# Single-residue variants of a nanobody designed against an L-asparaginase N-terminal domain-containing protein

The target was an L-asparaginase N-terminal domain-containing protein.

Target sequence: MDKSHRSQSFSAIENSHGEERDEKLKQDDDQSRAIMLIQTGGTIDKDYPRSIGGYAFEIGSSAAQSILERMNLAMPVEYGSVFRKDSQEINDWDRELLSQVCQASTQSRILITHGTDSMIDTAAYLAKKRLPKTIILTGAFRPEKFKDSDADFNVGVAIGALQTIQIHDVFVAMNGRVYWWNEVTRNQETGQFICKLK

Starting nanobody (numbered sequentially, not by an antibody scheme): QGQLVESGGGLVQPGGSLRLSCADAGDFFSLLDMAWYRQAPGKERELVARITKDGSTNYADFVKGRFTISRDNAKSTLYLQMNSLKPEDTAMYYCARLFSAGGKTSVILWGQGTRVTVSA

Modelled complex:
């Protein structure tokens, strides 16, 4: 094992047994439940135009961060943004960067918000890296800013799944289901995420 | 491949200079913080210099005044200009891609390293 960073030498002088061990067990439990939320963009994050004369919604800050910060969650969530792209703009260089962020994360549970068009491609890319992580991709068909958005629902489903799935793999949480990366496809007429037929 | 490729290392006399380069083939170079680390034989890897995507720099205490980190976003290349080299600077030098989340900064990709040897 290569130790590129020296851990702090803390243990030899500390002589508390009960409360420190209980606190460490609570910290270990919180860490095992901790979530890294990673923004990549997509419709979920589209917001009103900022430029004068602009007509198209722009991908802004993470909508999922806004959702989760107001929910008083029972586990720690850390937030990061790798890029802010429509999924049609995402290429394999982007997916490699995303995989490196996932691998380097101290959390074993990762929620990725992503545009819907190439979400399954990104899930497959990440799954083939075989990271020791439980990774769920989600997004929205409508911007979180819309009253009829599916964003809050999809994020809630993803959070619940991250707290219950016990294996390291990659999943897609859309349309009220949590799919294995290799068992999901799109209905060509409706765009709905559906299970692949046998 | 998203690899970092360092170059510019070599053998140099004390007081000499070297310029290290790190090519990053990704489209994201201009959006990322970058750093140089080094590792002498038998020692832990340590930060040498850091540069943010906006160009702000930080240096380890042992290198202040002698080394300059810089970046060329158009060429996706990170540099370390090393002047007044000392034998204590002998190490493998690594380029690092950084990512910040939740106020923490992590190395998400290491280069293979380039060797710098400073000896009479």
């Amino acid at each position: 094992m290569d130790k590129s960073h020296r851990s702090q030498s803390f243990s030899a002088i500390e002589n508390s047994h009960g409360e420190e061990r209980d606190e460490k067990l609570k910290q270990d439990d919180d860490q095992s439940r901790a979530i890294m939320l990673i923004q990549t963009g997509g419709t979920i994050d589209k917001d009103y135009p900022r430029s004068i004369g602009g007509y198209a919604f722009e991908i802004g800050s993470s909508a999922a961060q806004s959702i989760l910060e107001r929910m008083n969650l029972a586990m720690p969530v850390e937030y990061g943004s790798v890029f802010r792209k429509d999924s049609q703009e995402i290429n394999d260089w982007d997916r490699e960067l995303l995989s490196q962020v996932c691998q380097a994360s101290t959390q074993s549970r990762i929620l990725i918000t992503h545009g819907t068009d190439s979400m399954i491609d990104t899930a497959a890319y990440l799954a083939k890296k075989r990271l020791p992580k439980t990774i769920i991709l989600t997004g929205a068909f409508r911007p979180e800013k819309f009253k009829d958005s599916d964003a809050d629902f999809n994020v809630g489903v993803a959070i619940g799944a991250l707290q219950t799935i016990q294996i390291h793999d990659v999943f897609v949480a859309m349309n009220g289901r949590v799919y294995w990366w290799n068992e999901v496809t799109r209905n060509q007429e409706t765009g709905q995420f559906i299970c692949k037929l046998k | 491949q998203g690899q970092l490729v360092e170059s510019g290392g070599g053998l140099v006399q004390p007081g000499g200079s070297l310029r290290l380069s790190c090519a990053d083939a990704g489209d994201f170079f201009s959006l990322l913080d970058m750093a140089w680390y080094r590792q002498a034989p038998g020692k832990e890897r340590e930060l040498v210099a850091r540069i943010t995507k906006d160009g702000s720099t930080n240096y380890a205490d042992f290198v202040k005044g002698r080394f300059t980190i810089s970046r060329d976003n158009a060429k996706s290349t990170l540099y370390l200009q090393m002047n007044s080299l000392k034998p204590e600077d002998t190490a493998m030098y690594y380029c690092a891609r950084l990512f910040s989340a939740g106020g923490k900064t992590s190395v998400i990709l290491w280069g293979q390293g380039t060797r710098v040897t400073v000896s009479a």

All structures and binding outcomes described here were computed predictions, and none was measured experimentally.

## Round 1: Phe99 to Tyr

Binder Phe99, in CDR3, lay against target Gly80, Ser81, Val82 and Val101. Changing it to Tyr amounted to a downgrade in predicted binding, and the starting design remained the parent, the best design so far. The variant could not be placed reliably on the target. The added hydroxyl may have been buried without a hydrogen-bond partner.

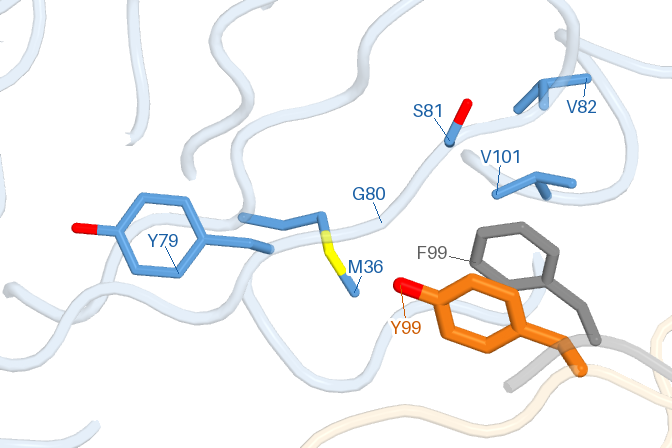
Phe99 to Tyr overlaid on the parent's pose, with the old side chain in gray, the new one in orange and target residues, including Gly80, Ser81, Val82 and Val101, in blue. Throughout, dashed lines are the polar contacts of just the one model drawn; the text goes by what most predictions agree on, which may be fewer bonds.

## Round 2: Leu109 to Asn

Binder Leu109, in CDR3, rested on Gln100 in a target helix. Its replacement by Asn registered as a possible loss of predicted affinity, and Leu was retained. No dependable binding geometry emerged. The shorter, polar Asn probably could not reproduce the packing of leucine along the glutamine side chain.

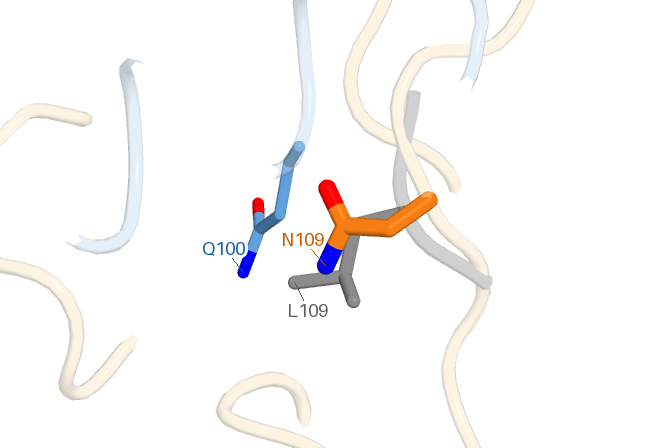
Leu109 to Asn overlaid on the parent's pose, beside target Gln100.

## Round 3: Phe28 to Lys

Binder Phe28, in CDR1, contacted target Phe83, Lys85, Asp94 and Leu97. Relative to the parent, Phe28 to Lys seemed to disfavor the modelled complex and was dropped. The variant's position on the target was uncertain. A charged amine may have been a poor match for nonpolar Phe83 and Leu97 and positive Lys85, even with Asp94 nearby.

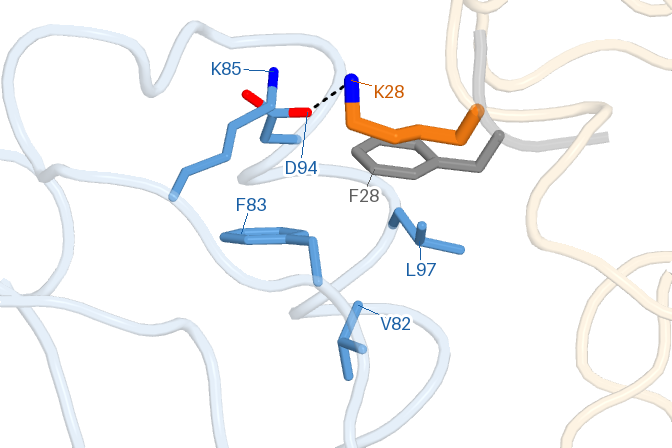
Phe28 to Lys, with target Val82, Phe83, Lys85, Asp94 and Leu97.

## Round 4: Phe99 to Arg

Arg replaced the binder ring that covered target Gly80, Ser81, Val82 and Val101. When this edit was introduced into the parent, predicted binding weakened, so the parent was kept. The complex was too poorly defined to assign contacts. This uncharged patch presumably offered little to compensate for stripping water from a guanidinium group.

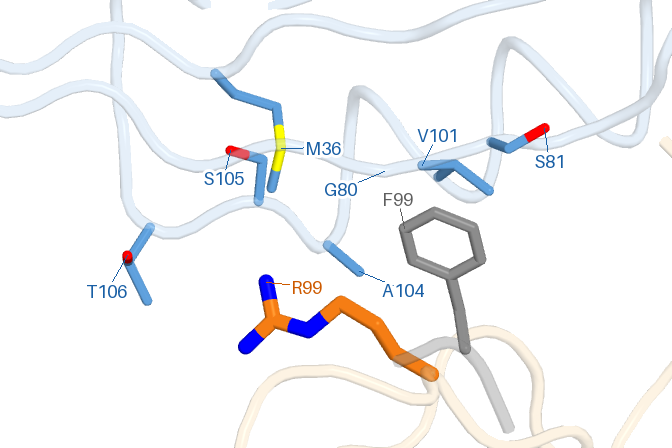
Phe99 to Arg superimposed on the parent's pose, near target Met36, Gly80, Ser81, Val101 and Ala104.

## Round 5: Gly102 to Lys

Binder Gly102, in CDR3, shared a backbone-to-backbone hydrogen bond with Tyr79 in a target strand. Given Lys here, the binder was expected to bind less well, and the edit was set aside. No reliable pose was obtained. Close approach to the strand may have required the small size of glycine, or backbone angles that other residues adopt less easily.

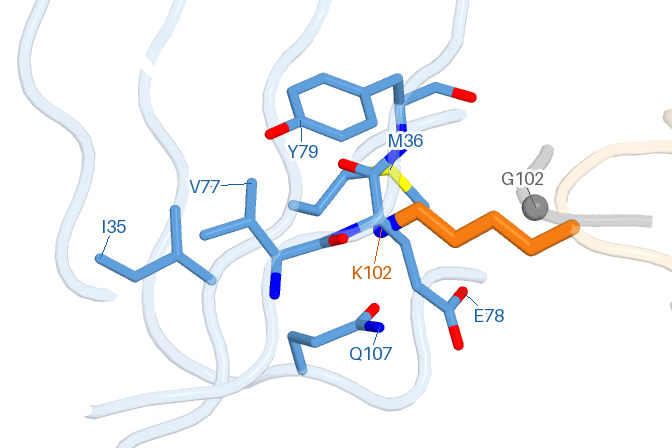
Gly102 to Lys overlaid on the parent's pose, near target Met36, Val77, Glu78 and Tyr79.

## Round 6: Ile108 to Tyr

Binder Ile108, in CDR3, sat on the helical surface formed by target Gln100, Val101 and Ala104. The edit to Tyr rendered the nanobody a less potent binder in the prediction and was not kept. The variant lacked a well-defined binding mode. A long, rigid phenol may not have fitted a space suited to a compact aliphatic group.

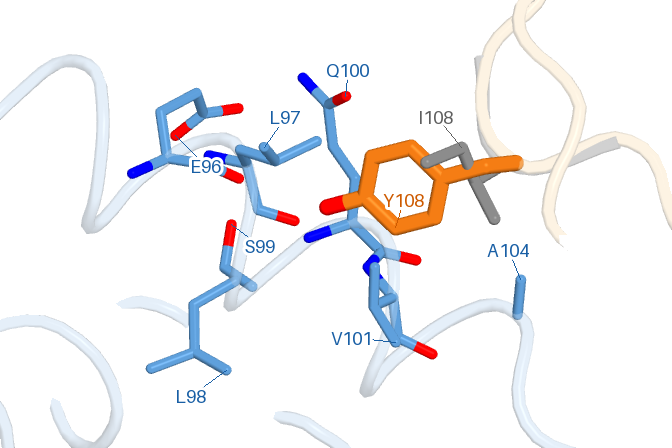
Ile108 to Tyr superimposed on the parent's pose, with target residues including Leu97, Gln100, Val101 and Ala104.

## Round 7: Lys104 to Glu

Binder Lys104, in CDR3, formed a salt bridge with target Glu78. Changing it to Glu counted as a downgrade in computed binding, and Lys stayed. The new arrangement could not be modelled with confidence. Reversing the charge would have brought two carboxylates together, plausibly turning attraction into repulsion.

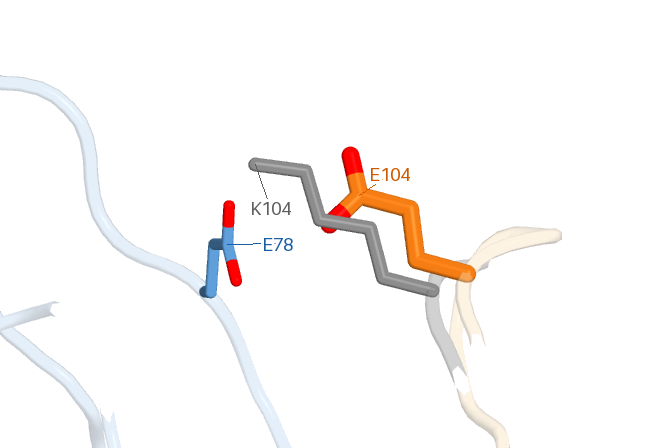
Lys104 to Glu overlaid on the parent's pose, beside target Glu78.

## Round 8: Phe99 to Trp

Binder Phe99, in contact with target Gly80, Ser81, Val82 and Val101, was changed to Trp. The prediction flagged a possible affinity gain, and this variant became the parent.

Trp99 kept those contacts, reached target Met36 and hydrogen-bonded to the backbone of Ser81. The indole probably suited the site because it combined a broader nonpolar face with a well-placed NH donor. Tyr and Arg can also donate hydrogen bonds, so shape and donor position appeared to matter more than simply having a donor.

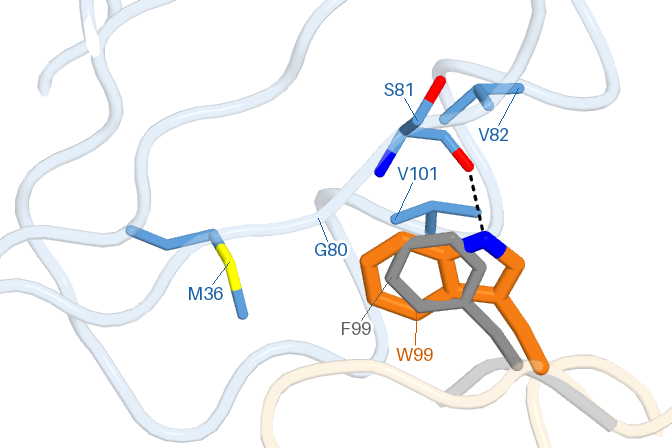
Phe99 to Trp, with target Met36, Gly80, Ser81, Val82 and Val101.

## Round 9: Ala101 to Tyr

Binder Ala101, in CDR3, touched target Met36. Relative to the Trp99 parent, Ala101 to Tyr seemed to leave predicted complex formation about the same, and Ala was retained. Tyr101 also lay against Met36 and found no further partner. The position apparently had room for a ring but gained little from it.

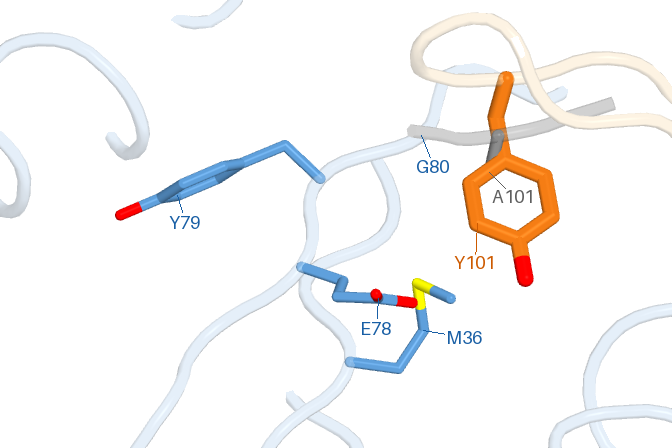
Ala101 to Tyr, with target Met36, Glu78, Tyr79 and Gly80.

## Round 10: Leu31 to Arg

Binder Leu31, in CDR1, made no persistent contact with the target. When Arg was introduced here, predicted binding improved, and the edit was carried forward with Trp99.

Arg31 formed a salt bridge with target Asp94, although it also came near the positive charge of target Lys85. Elsewhere, binder Asp27 gained a hydrogen bond to target Asn91, and binder Ala101 came to rest on target Glu78. The new ion pair and these accompanying contacts probably outweighed any repulsion.

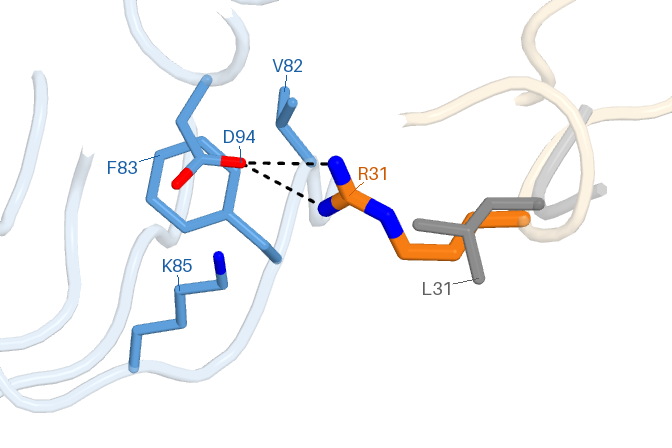
Leu31 to Arg, with target Val82, Phe83, Lys85 and Asp94.

## Round 11: Asp27 to Asn

Binder Asp27, in CDR1, hydrogen-bonded to target Asn91 and lay against Trp93, close to the like charge of Asp94. With Asn in its place, the binder was expected to bind worse, so the parent stood.

Asn27 still touched Trp93 but lost the bond to Asn91, and binder Ala101 lost contact with target Glu78. The hydrogen bond, for which a carboxylate is a stronger acceptor than an amide, may have been worth more than relief from charge repulsion.

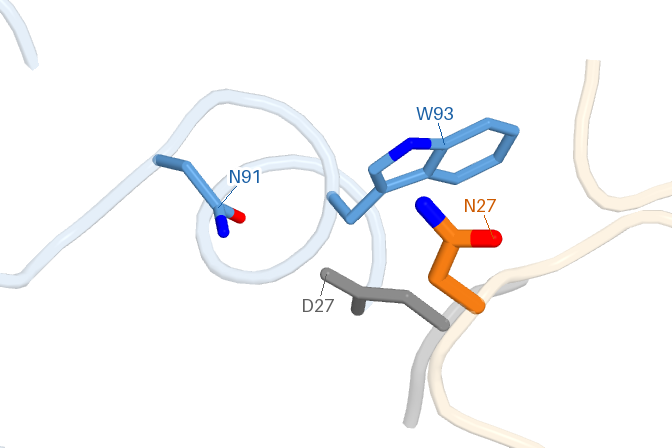
Asp27 to Asn, with target Asn91 and Trp93.

## Round 12: Leu32 to Ile

Binder Leu32, in CDR1, leaned on Leu97 in a target helix. The edit to Ile made the nanobody a more potent binder in the prediction, and it joined Trp99 and Arg31 in the parent.

Ile32 had the same partner, Leu97. Binder framework residue Gln3 gained a hydrogen bond to target Glu96, while binder Ala101 parted from target Glu78. Branching nearer the backbone may have adjusted how the loop sat, but the contacts did not clearly explain the gain.

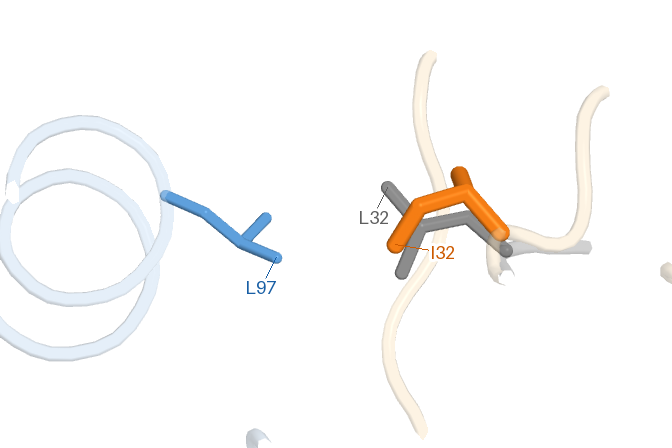
Leu32 to Ile, beside target Leu97.

## Round 13: Arg97 to Trp

Binder Arg97, at the base of CDR3, hydrogen-bonded to target Gln100. Changing it to Trp represented a large downgrade in predicted binding, and the edit was discarded. No trustworthy placement of the binder resulted. The rigid indole probably could not reach Gln100 as the flexible arginine had, and may have crowded its neighbors.

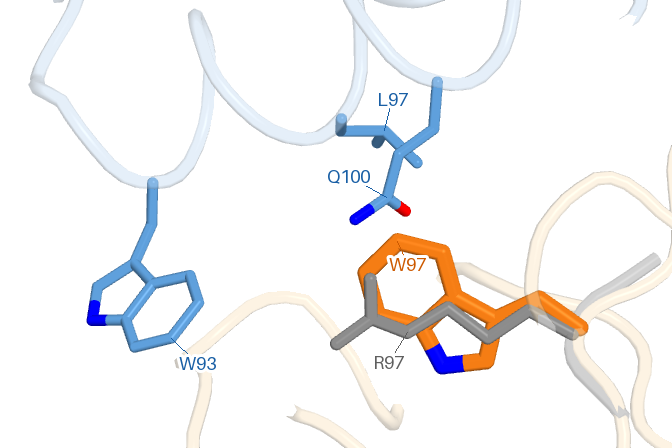
Binder Arg97 to Trp overlaid on the parent's pose, with target Trp93, Leu97 and Gln100.

## Round 14: Arg97 to Phe

The same binder arginine, the hydrogen-bond partner of target Gln100, was changed to Phe. The prediction flagged a possible large loss of affinity, and Arg remained. The bound orientation was again uncertain. Phe is smaller than Trp and has no side-chain donor, so the two results suggested a need for arginine's polar tip or flexibility.

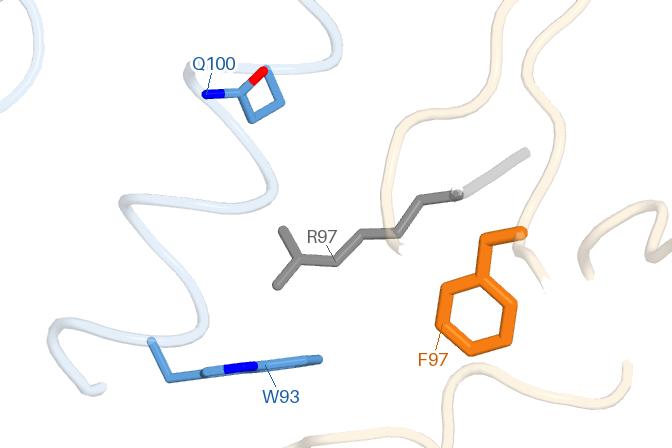
Binder Arg97 to Phe, with target Trp93 and Gln100.

## Round 15: Phe28 to Val

In the current parent, binder Phe28 lay against target Trp93 and Leu97, a different setting from that in the starting design. Relative to this parent, Phe28 to Val seemed to favor the modelled complex, and it was carried forward.

Val28 kept both partners. Binder Gln1 gained packing against target Trp93 and a hydrogen bond to Tyr125, and binder Ala101 regained target Glu78, while the bond from binder Gln3 to target Glu96 disappeared. A smaller side chain that was still nonpolar may have let the binder's N-terminus settle against the target.

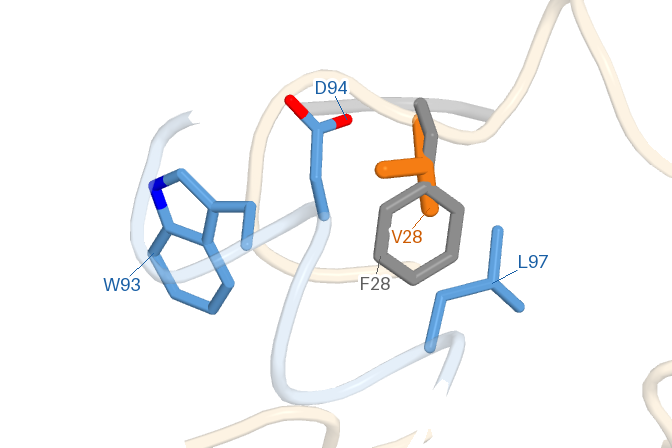
Phe28 to Val, with target Trp93, Asp94 and Leu97.

## Round 16: Arg31 to Lys

Binder Arg31 was paired with target Asp94, near target Lys85. When Lys was substituted, computed binding weakened, and Arg was kept. Like the original Leu, Lys31 held no lasting contact with the target. Positive charge alone therefore seemed insufficient, and the salt bridge probably depended on arginine's longer reach and broad guanidinium group.

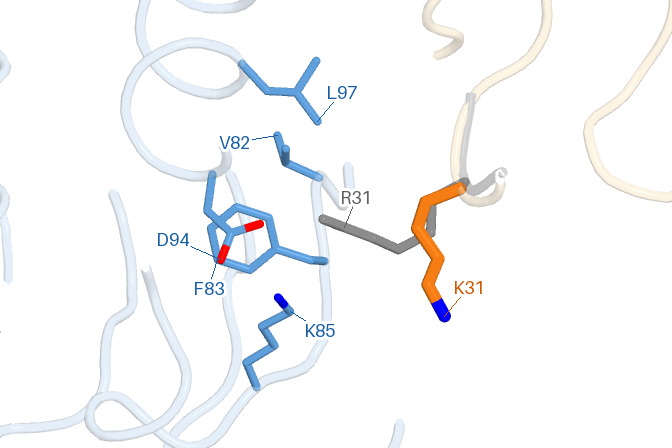
Arg31 to Lys, with target Val82, Phe83, Lys85, Asp94 and Leu97.

## Round 17: Val28 to Ile

Binder Val28 nestled against target Trp93 and Leu97. Given Ile instead, the binder was predicted to bind far worse, and Val stayed. Ile28 touched the same residues, so the contacts did not account for the large loss. Since Val also outranked Phe, a tight limit on side-chain size or shape was one possible explanation.

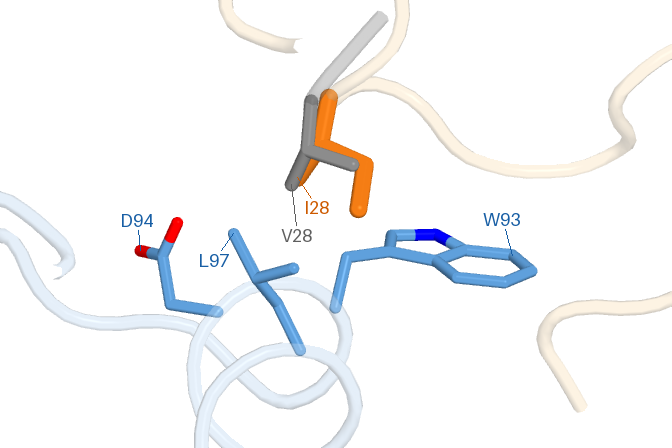
Val28 to Ile, with target Trp93, Asp94 and Leu97.

## Round 18: Asp27 to Glu

Binder Asp27 still bonded to target Asn91 and touched Trp93, with Asp94 nearby. Lengthening it to Glu rendered the nanobody a weaker predicted binder, and the parent was unchanged.

Glu27 kept the Asn91 and Trp93 contacts and was no longer close to Asp94. However, binder Gln1 lost its hydrogen bond to target Tyr125, and binder Ala25 separated from target Trp93. Accommodating the extra methylene may have displaced the neighboring framework.

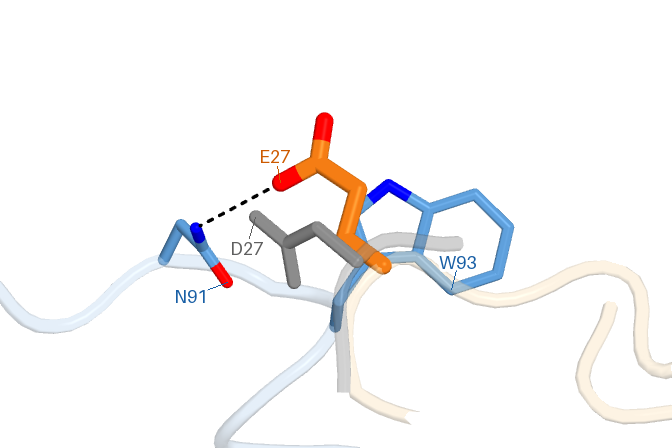
Asp27 to Glu, with target Asn91 and Trp93.

## The highest-ranked design and the target's preferences

The best variant combined Phe28 to Val, Leu31 to Arg, Leu32 to Ile and Phe99 to Trp. It ranked far above the starting design in predicted binding, and its interface was modelled with confidence.

Final sequence: QGQLVESGGGLVQPGGSLRLSCADAGDVFSRIDMAWYRQAPGKERELVARITKDGSTNYADFVKGRFTISRDNAKSTLYLQMNSLKPEDTAMYYCARLWSAGGKTSVILWGQGTRVTVSA

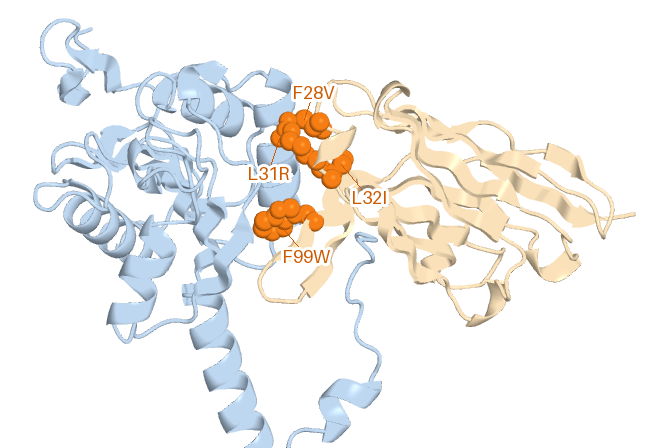
The whole final complex, with the target in pale blue, the binder in pale orange and the side chains that differ from the start as orange spheres.

In CDR3, the predictions favored Trp99, which covered target Met36, Gly80, Ser81, Val82 and Val101 and bonded to the Ser81 backbone. Around target Gln100, they favored binder Arg97 for hydrogen bonding and the aliphatic Ile108 and Leu109 for packing. Binder position 101 accepted either Ala or Tyr. Binder Gly102 and Lys104 were preferred in the starting design, although their contacts with the target strand were not seen in the final interface.

In CDR1, the predictions favored the nonpolar, β-branched Val28 against target Trp93 and Leu97, and Ile32 against Leu97. Beside these, they favored a short acid, Asp27, for target Asn91 and a long base, Arg31, for target Asp94. Binder framework residues Gln1 and Ala25 added to the packing on Trp93.

The predictions disfavored aromatic rings at binder position 97 and Ile at 28 most strongly. They also argued against Lys at 28 or 102, Tyr or Arg at 99, Glu at 104, Tyr at 108 and Asn at 109. Close chemical relatives were not safe substitutes, as Asn or Glu at 27 and Lys at 31 each lowered predicted binding.